# Substitutions in a minibinder against the Pca regulon regulatory protein

A lone tryptophan, set in a loop between helices, is the most distinctive residue of this site on the IclR-ED domain of the Pca regulon regulatory protein from Pseudomonas putida. The design facing it was a helical minibinder of 82 residues. Every structure and binding outcome described here was computed, and none was measured.

Target sequence: LAISAQPYLDRISDQLHEAANMATLEGDDILYIARSATVERLISVDLSVGGRLPAYCTSMGRILLAAMDDTSLREYLGRADLKARTSRTLHDPESLFACIQQVRAQGWCVVDQELEQGLRSIAVPIYDASGQVLAALNVSTHVGRVTRSELEQRFLPILLAASRDLCHQLFG

Starting binder sequence: MSEKNKELFRKLGKKHGVPKEVYEHMIFNMARRVKNSKNGMTLADFLEILSGFLKEASEKYTDFYKEVYLAVKELLEEVKKQ

Modelled complex:
């Protein structure tokens, strides 16, 4: 997966001038499995492949949590260490459940300054042949460069096209 | 999810300038949820999904979601009259 995804991440990053990443869910964290080779911009959260971040407050984490059934999701929310990492962090279990239900219905996710002030990200799922979520793909950016509207209008279609094309390459 | 409902999404997406990748993804995601929910998805299930979209929508996509919600709601009301 990571090897096949690399060209797509690099193309996204070249086109959008922001870091593109792919992660899977491991326990309560996302695990970074691939990252674009493009030179990093001014984002202080910069994890290498193999790095971990909490799922509940990351764009890729919410995509991956949204793939759980409701019982598993409630179990996760009951056991996870839901800290307020910024003043904007959604960390209340019931609010997170509602948010992740929305992510499940919508099929993409923007997280705005919840992990770190200034960090804004948008994520989409990567599906396997059965239609189950295999991984999450995102772009991380800074609020001074990219607005939420731009993420949803310009970035989102590019991410969704890459997700669809990668799925077809691997399984179709 | 019926082809009529898919075409409604496409028509409204185009009307509101929603990128093709986005409204096709919404169709795919809803169709996938129907596939996983034995014996299809009810109109009430569609309304629940659409109300979630309205709550999360950015300002730009809000009018698109509102029109889709209203169209599905009207369809549900027509079915109840029969």
């Amino acid at each position: 997966l990571a090897i096949s995804a690399q060209p797509y991440l690099d193309r996204i990053s070249d086109q959008l001038h922001e870091a593109a990443n792919m992660a899977t869910l491991e326990g309560d964290d996302i695990l970074y499995i691939a990252r674009s080779a493009t030179v990093e911009r001014l984002i202080s959260v910069d994890l290498s492949v193999g790095g971990r971040l909490p799922a509940y407050c990351t764009s890729m984490g919410r995509i991956l949590l949204a793939a759980m059934d409701d019982t598993s999701l409630r179990e996760y929310l009951g056991r996870a260490d839901l800290k307020a990492r910024t003043s904007r962090t959604l960390h209340d279990p019931e609010s997170l459940f509602a948010c992740i239900q929305q992510v499940r219905a919508q099929g993409w996710c923007v997280v705005d300054q919840e992990l770190e002030q200034g960090l804004r990200s948008i994520a989409v799922p990567i599906y396997d042949a059965s239609g189950q979520v295999l991984a999450a793909l995102n772009v991380s950016t800074h609020v001074g460069r990219v607005t939420r509207s731009e993420l949803e209008q310009r970035f989102l279609p590019i991410l969704l096209a890459a997700s669809r094309d990668l799925c077809h390459q691997l399984f179709g | 999810m019926s082809e009529k409902n898919k075409e409604l999404f496409r028509k409204l997406g185009k009307k509101h300038g929603v990128p093709k990748e986005v409204y096709e993804h919404m169709i795919f995601n809803m169709a996938r949820r129907v596939k996983n929910s034995k014996n299809g998805m009810t109109l009430a299930d569609f309304l629940e999904i659409l109300s979630g979209f309205l709550k999360e929508a950015s300002e730009k996509y809000t009018d698109f979601y509102k029109e889709v919600y209203l169209a599905v709601k009207e369809l549900l009301e027509e079915v109840k009259k029969q």

In the starting model, the binder's second helix ran across target residues P157, L160 and Y127, with binder H25 and N29 hydrogen bonding to the target's backbone. The third helix lay against target Q102, A105 and Q106, and its Y61 met the tryptophan, W108. Each variant below was built on the template, meaning the best design at that point, and was compared with it.

1. For the R32K variant, the interface with the target was predicted to bind no differently. In helix 2, the arginine had rested against target Y127 and G131 and hydrogen bonded to the G131 backbone, whereas the shorter lysine only grazed them. Neighbouring binder R33 gained a hydrogen bond to the backbone of target R104, which may have offset the loss. The starting design remained the template.

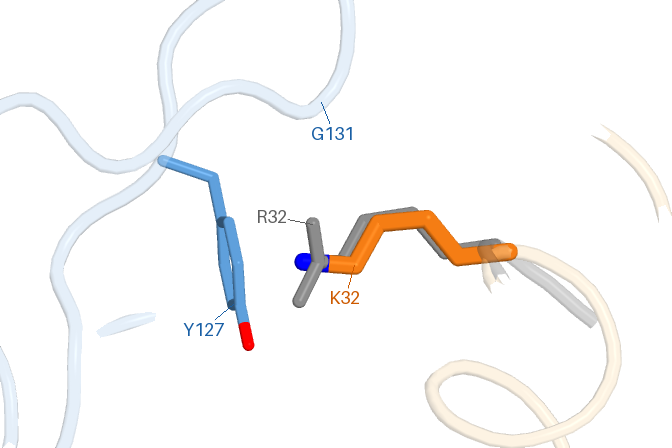
R32K beside target Y127 and G131, with the old side chain in gray, the new one in orange and target residues in blue. Here and below, any dashes link polar atoms that lie close in one sampled model; the discussion ignores those that don't recur across predictions.

2. The E56V mutant was expected to bind the target much as the template did. The glutamate in helix 3 had touched target Q102 and Q106 and formed a salt bridge with R148, while valine found no lasting partner. Binder R33 and M41 gained contact with target R104, so the salt bridge appeared either dispensable or replaceable. Valine was not kept.

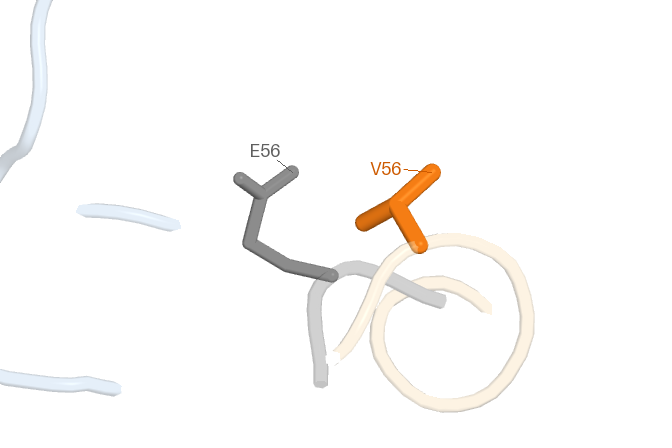
E56V with the old binder laid onto the new pose and no target residue near enough to draw.

3. Variant R32Y behaved in the model as a binder equivalent to the template. Tyrosine stayed against target G131 but gave up the backbone hydrogen bond and the contact with Y127, and binder R33 again engaged target R104. Together with the lysine result, this suggested that the arginine's hydrogen bond was not essential. R32 stayed.

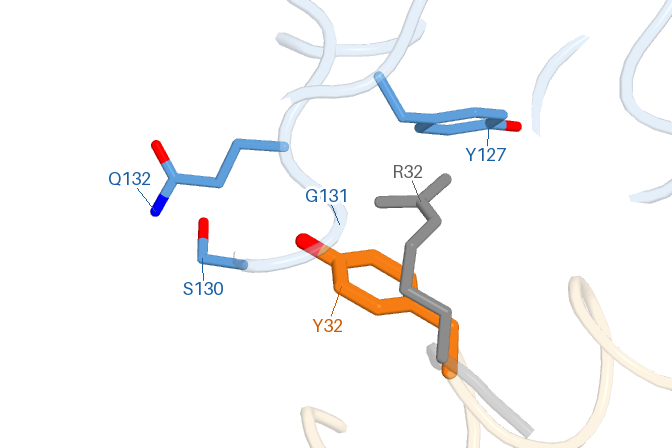
R32Y with target Y127, S130, G131 and Q132.

4. As a result of F28N, predicted affinity held. The phenyl ring in helix 2 had leaned on target Y127, and the small, polar asparagine made no steady contact. Elsewhere, binder V22 and M26 reached target W108 and binder R32 hydrogen bonded to Y127, possibly making up for the missing ring. The template was unchanged.

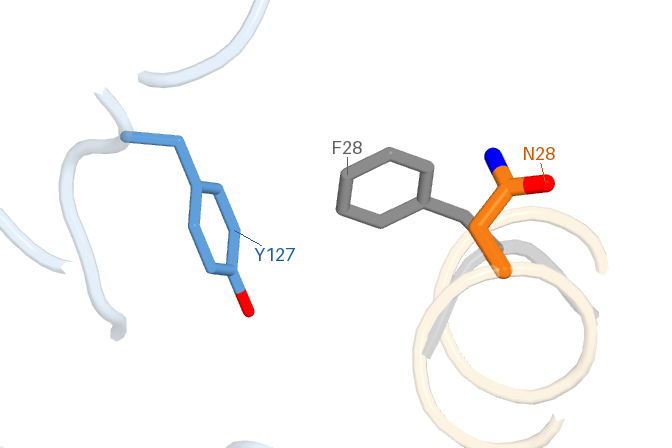
F28N next to target Y127.

5. For the F28Y variant, the interface was predicted to bind worse. Tyrosine adds only a hydroxyl to the ring that had met target Y127, yet the variant could not be placed on the target with confidence. The contacts therefore offered no reliable explanation, and phenylalanine was retained.

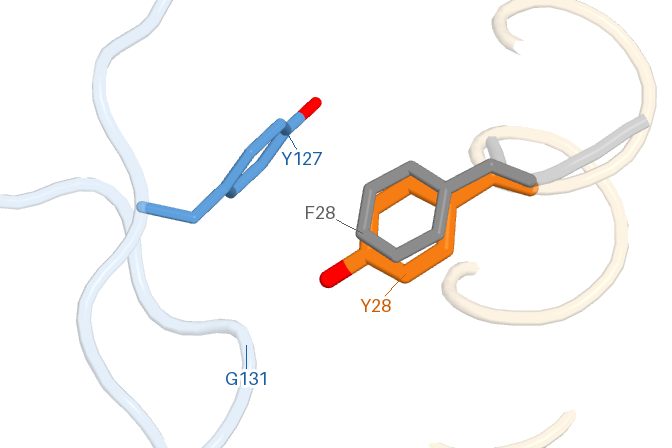
F28Y with target Y127 and G131.

6. The F53A+K60E+E67R mutant was expected to bind far more avidly than the template. In helix 3, A53 touched target Q102 where phenylalanine had covered A105 and Q106, and E60 lost the lysine's contact with target Q153. In helix 4, R67 brushed Q153 from a position that had lacked steady contact. The whole binder shifted, bringing its V22 and M26 against target W108 and its R33 against R104, while V22 left target P157 and binder Y61 lost its hydrogen bond to the E152 backbone. Covering the tryptophan with nonpolar side chains plausibly helped, although similar contacts had brought no net gain with F28N. No single substitution could be credited, and all three entered the new template.

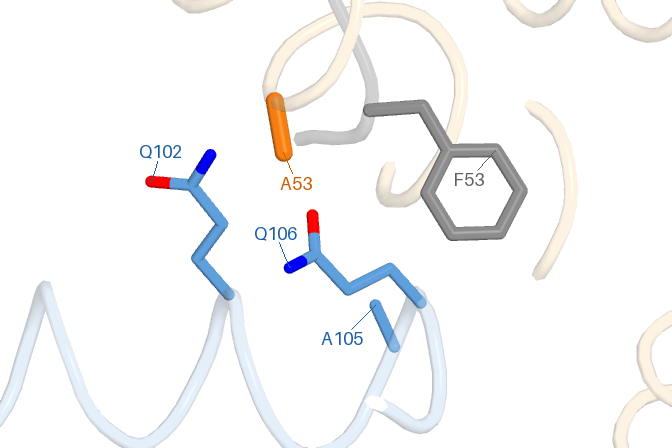
F53A with target Q102, A105 and Q106.

7. Variant A53F behaved in the model as an improved binder. Alanine had reached only target Q102, whereas the restored ring spread over Q101, Q102 and A105, probably covering that helical surface more fully. This reversal showed that alanine had not been needed for the preceding gain, which pointed to K60E, E67R or both. A successful combination can thus conceal an unfavorable member. The template now differed from the start by K60E+E67R.

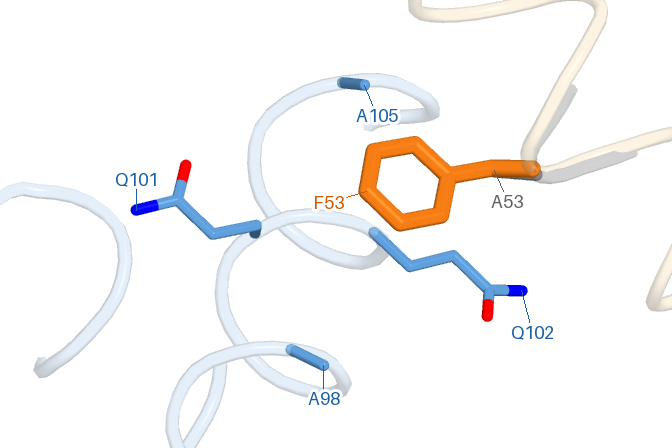
A53F with target A98, Q101, Q102 and A105.

8. As a result of V22L+F28Y+Y65S, predicted affinity decreased. L22 kept the valine's contacts with target W108, L156 and L160, and Y28 still lay against Y127. The clearest change was in helix 4, where Y65 had both pressed against and hydrogen bonded to target W108 and E152, while serine scarcely reached E152. Binder F64 also lost W108. Removing the tyrosine was a plausible cause, but it was not isolated, and F28Y had already fared poorly alone. None of the three was kept.

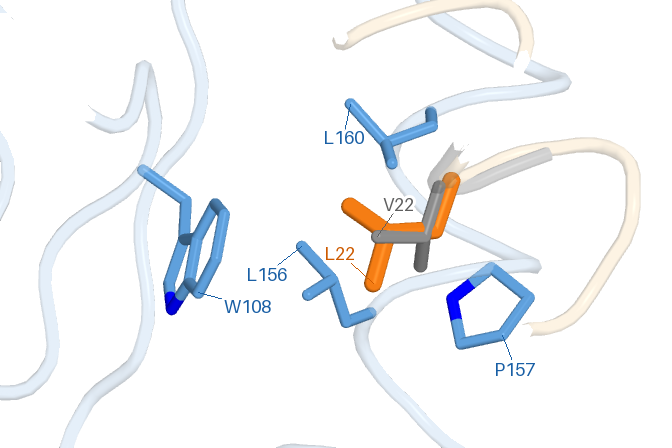
V22L with target W108, L156, P157 and L160.

9. For the E21Y+V22L+T62P variant, the interface was predicted to bind far worse. Y21 kept the glutamate's contact with target P157 and added L156 and a hydrogen bond to the E152 backbone. However, L22 retained only W108, and proline erased the contact with target S149 and the hydrogen bond to E152 that T62 had made from its loop. Binder P19 and M26 also lost target P157 and W108, respectively. Larger side chains in helix 2 may have disturbed the fit, or proline may have distorted the loop. The template stood.

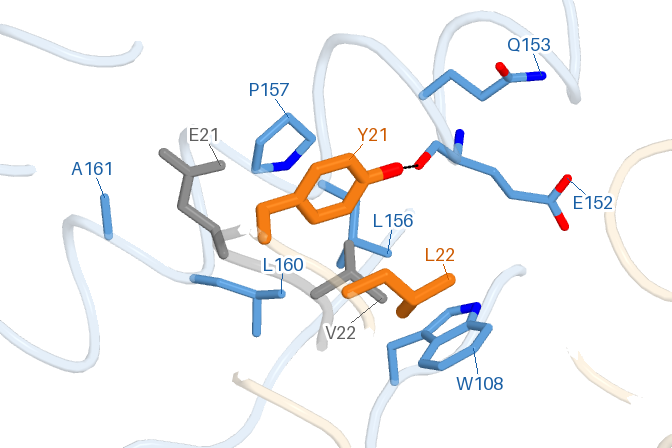
E21Y and V22L with target residues including W108, E152, L156, P157 and L160.

10. The D45E mutant was expected to bind about as avidly as the template. Neither acid at this helix 3 position made lasting contact with the target, so an extra methylene with the same charge had little to act on. Binder F28 gained target R164 and binder F64 lost Q153, with no evident net effect. D45 was retained.

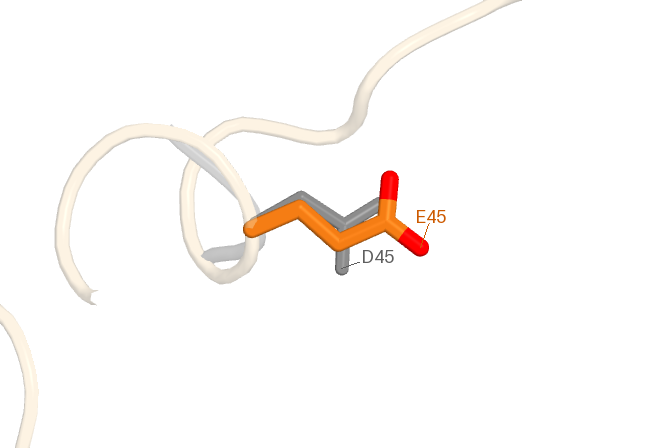
D45E, with no target residue close enough to be shown.

11. Variant R67Q behaved in the model as the template's equal. Glutamine hydrogen bonded to target Q153, which arginine had only skimmed, and binder E21 gained a salt bridge with target R164, while binder V22 lost L160. New polar contacts often return little because the groups must give up water to form them, which may have been the case here. The substitution was not adopted.

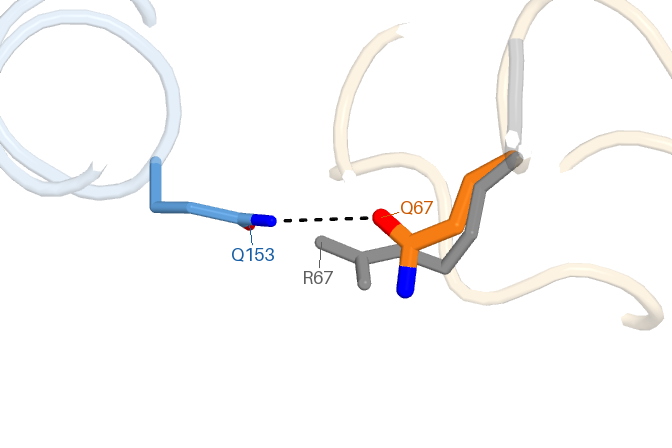
R67Q beside target Q153.

12. As a result of R33E+A57L+F64R, predicted affinity fell sharply. E33 stayed against target R104 without the former like-charge pairing, and L57 made fuller contact with target Q102 than alanine had. F64, however, had nestled among target W108, E152, Q153 and L156. Arginine there hydrogen bonded to the backbone of E152 and Q153 but abandoned W108 and L156, and binder V22 lost W108 as well. Uncovering this hydrophobic patch seemed the likeliest cause, though the three effects could not be separated. The set was discarded.

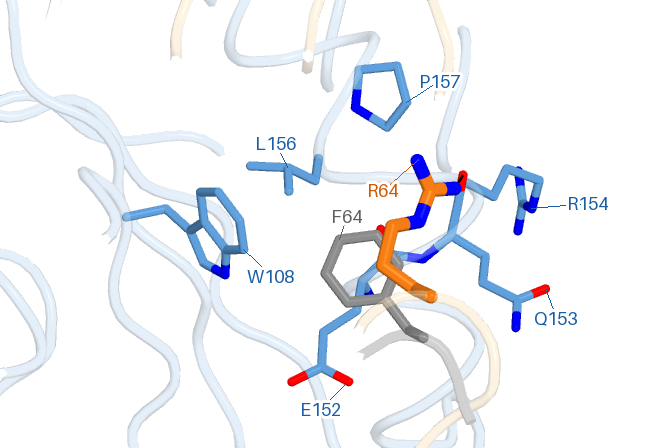
F64R with target residues including W108, E152, Q153 and L156.

13. For the R33Q variant, the interface was predicted to bind better. The arginine in helix 2 had placed its positive charge close to target R104, and neutral glutamine preserved the contact while presumably relieving the repulsion. Binder K38 also formed a salt bridge with target D69, although binder R32 lost some contact with G131. The preceding variant had removed the same arginine, so any benefit there may have been masked by its other changes. R33Q joined K60E+E67R in the template.

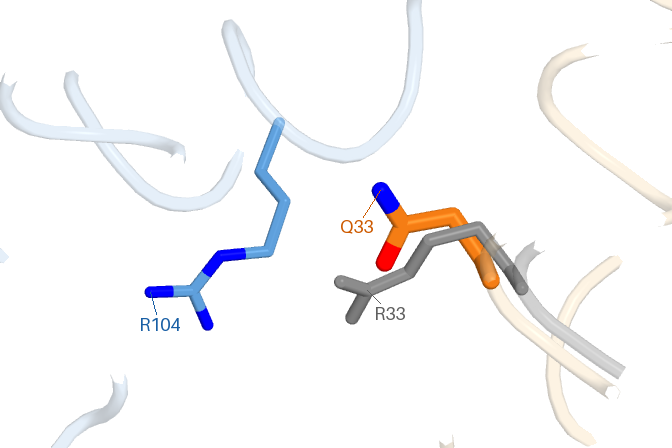
R33Q beside target R104.

14. The N29Y mutant was expected to bind far less avidly than the template. In helix 2, asparagine had hydrogen bonded to the backbone of target R104 and A105. Tyrosine kept the R104 bond and touched R104, Q106, G107 and Y127, but lost the bond to A105. Binder H25, a helical turn away, lost both its hydrogen bond to G107 and its contact with P125. The bulky ring probably disrupted a close polar fit that its own new contacts could not replace. N29 stayed.

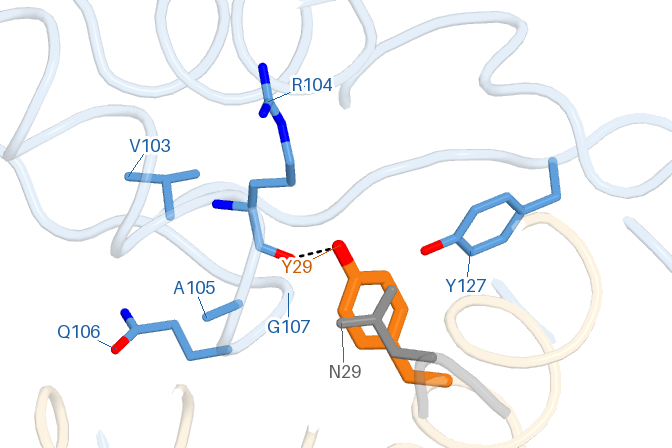
N29Y with target V103 through G107 and Y127.

15. Variant H25E behaved in the model as a compromised binder. Histidine had sat among target G107, P125, Y127 and L160 while hydrogen bonding to the G107 backbone. Glutamate bonded to Y127 instead and otherwise touched only L160, and the salt bridge from binder K38 to target D69 disappeared. A carboxylate cannot donate a hydrogen bond and is costly to bury, so it was probably ill suited to this largely nonpolar spot. Histidine was kept.

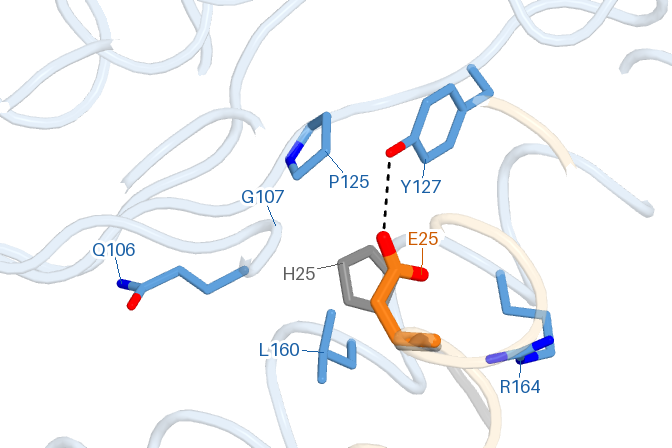
H25E with target Q106, G107, P125, Y127, L160 and R164.

16. As a result of T62D, computed affinity held. Threonine had touched target R148 and S149 and hydrogen bonded to E152. Aspartate kept S149 but brought a negative charge near E152, while binder R32 regained its fuller contact with G131. The contacts did not explain why this cost so little. The result did suggest that the lost hydrogen bond alone could not account for the decline of the variant containing T62P. The template kept T62.

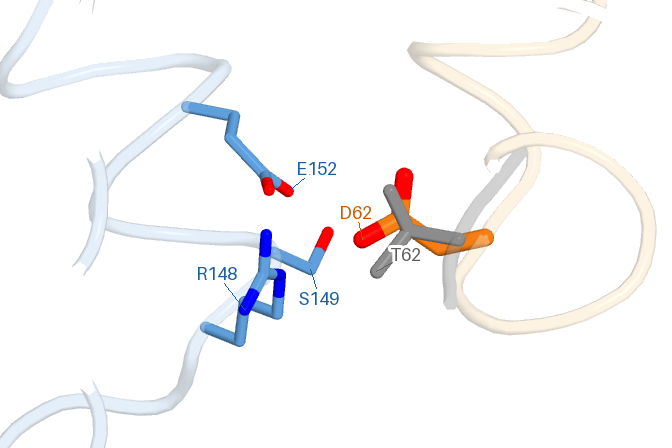
T62D with target R148, S149 and E152.

17. For the R67Q variant, now made on the template carrying Q33, the interface was predicted to bind no differently. Both side chains only brushed target Q153, and the hydrogen bond seen earlier did not recur. Similar outcomes in two backgrounds suggested that position 67 did not need a positive charge. R67 remained.

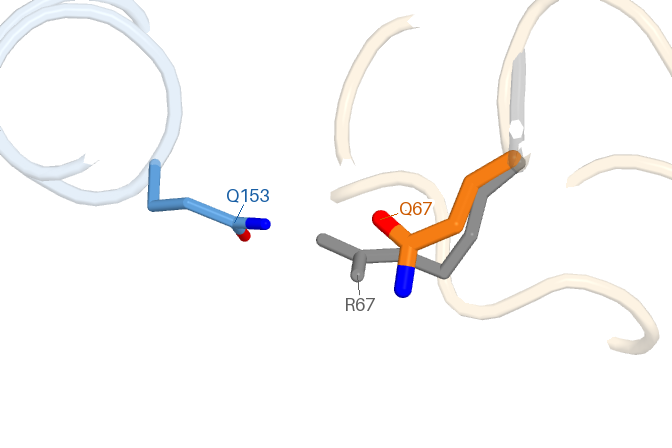
R67Q and the nearby target residue Q153.

18. The F28H+R67N+L75F mutant was expected to bind much as the template did. Histidine took over the phenyl ring's contact with target Y127, N67 lost the faint contact with Q153, and position 75 in helix 4 stayed out of the interface. Binder Y65 lost its hydrogen bond to target E152, while binder E21 gained A161. These changes appeared tolerable together, but they were not carried forward.

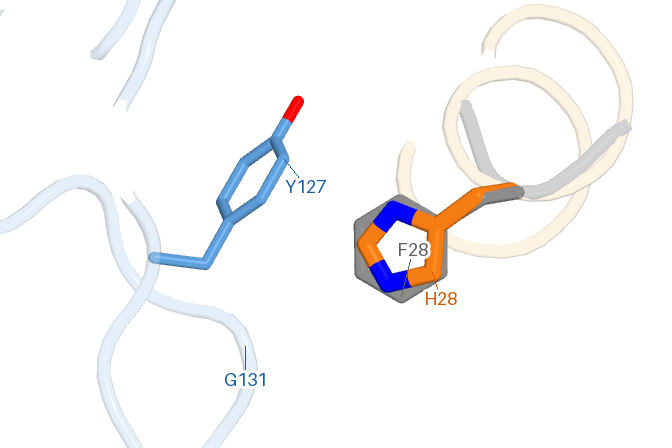
F28H with target Y127 and G131.

19. Variant F53H behaved in the model as a binder on a par with the template. Histidine lay against target Q101 and Q102 just as phenylalanine had. Binder Q33 lost target R104, K38 lost its salt bridge with target D69, and Y65 lost its hydrogen bond to target E152, all without a clear penalty. Since phenylalanine had outperformed alanine, a ring's size and flat shape may have mattered more here than hydrophobicity. F53 was retained.

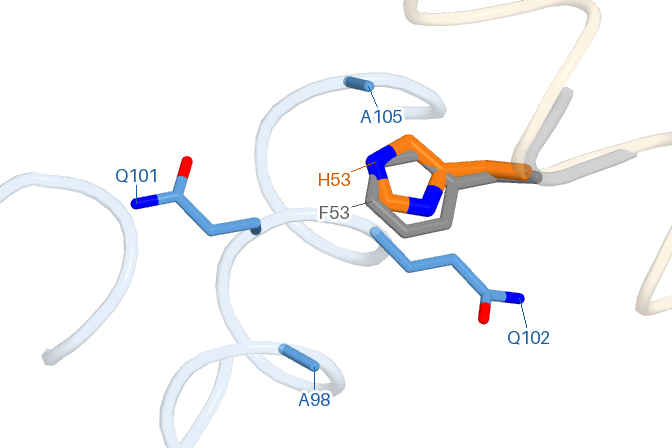
F53H with target A98, Q101, Q102 and A105.

The best design overall was the template established by variant 13, carrying R33Q+K60E+E67R. It was predicted to bind far better than the starting design, and its interface was modelled with confidence.

Final binder sequence: MSEKNKELFRKLGKKHGVPKEVYEHMIFNMARQVKNSKNGMTLADFLEILSGFLKEASEEYTDFYKRVYLAVKELLEEVKKQ

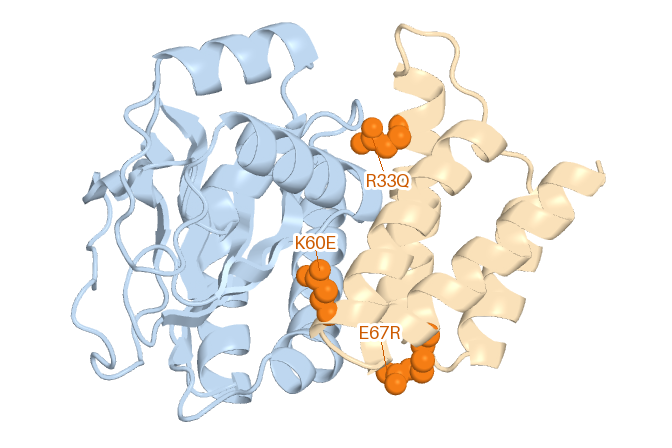
The final complex, with the target in pale blue, the binder in pale orange and the side chains that differ from the start as orange spheres.

Taken together, the predictions favored a binder that surrounded target W108 and L156 with nonpolar and aromatic side chains, supplied here by V22, M26, F64 and Y65. Beside that patch, they favored binder H25 and N29, whose compact polar groups reached the target's backbone at G107, R104 and A105. They also preferred a ring at binder position 53, against target Q101 and Q102, and neutral glutamine over arginine at position 33, opposite target R104. The K60E+E67R pair was favored despite making little direct contact, perhaps through its influence on the pose.

The predictions argued against a bulky ring at binder position 29, an acid at 25 and tyrosine at 28. Arginine at 64, serine at 65, proline at 62 and larger residues at 21 and 22 were also suspect, although they were tested only in combinations. Binder positions 32, 45, 56 and 67 accepted the replacements tried with little predicted change. Overall, the models favored keeping the tryptophan covered and the backbone hydrogen bonds of H25 and N29 intact over adding polar contacts around the rim.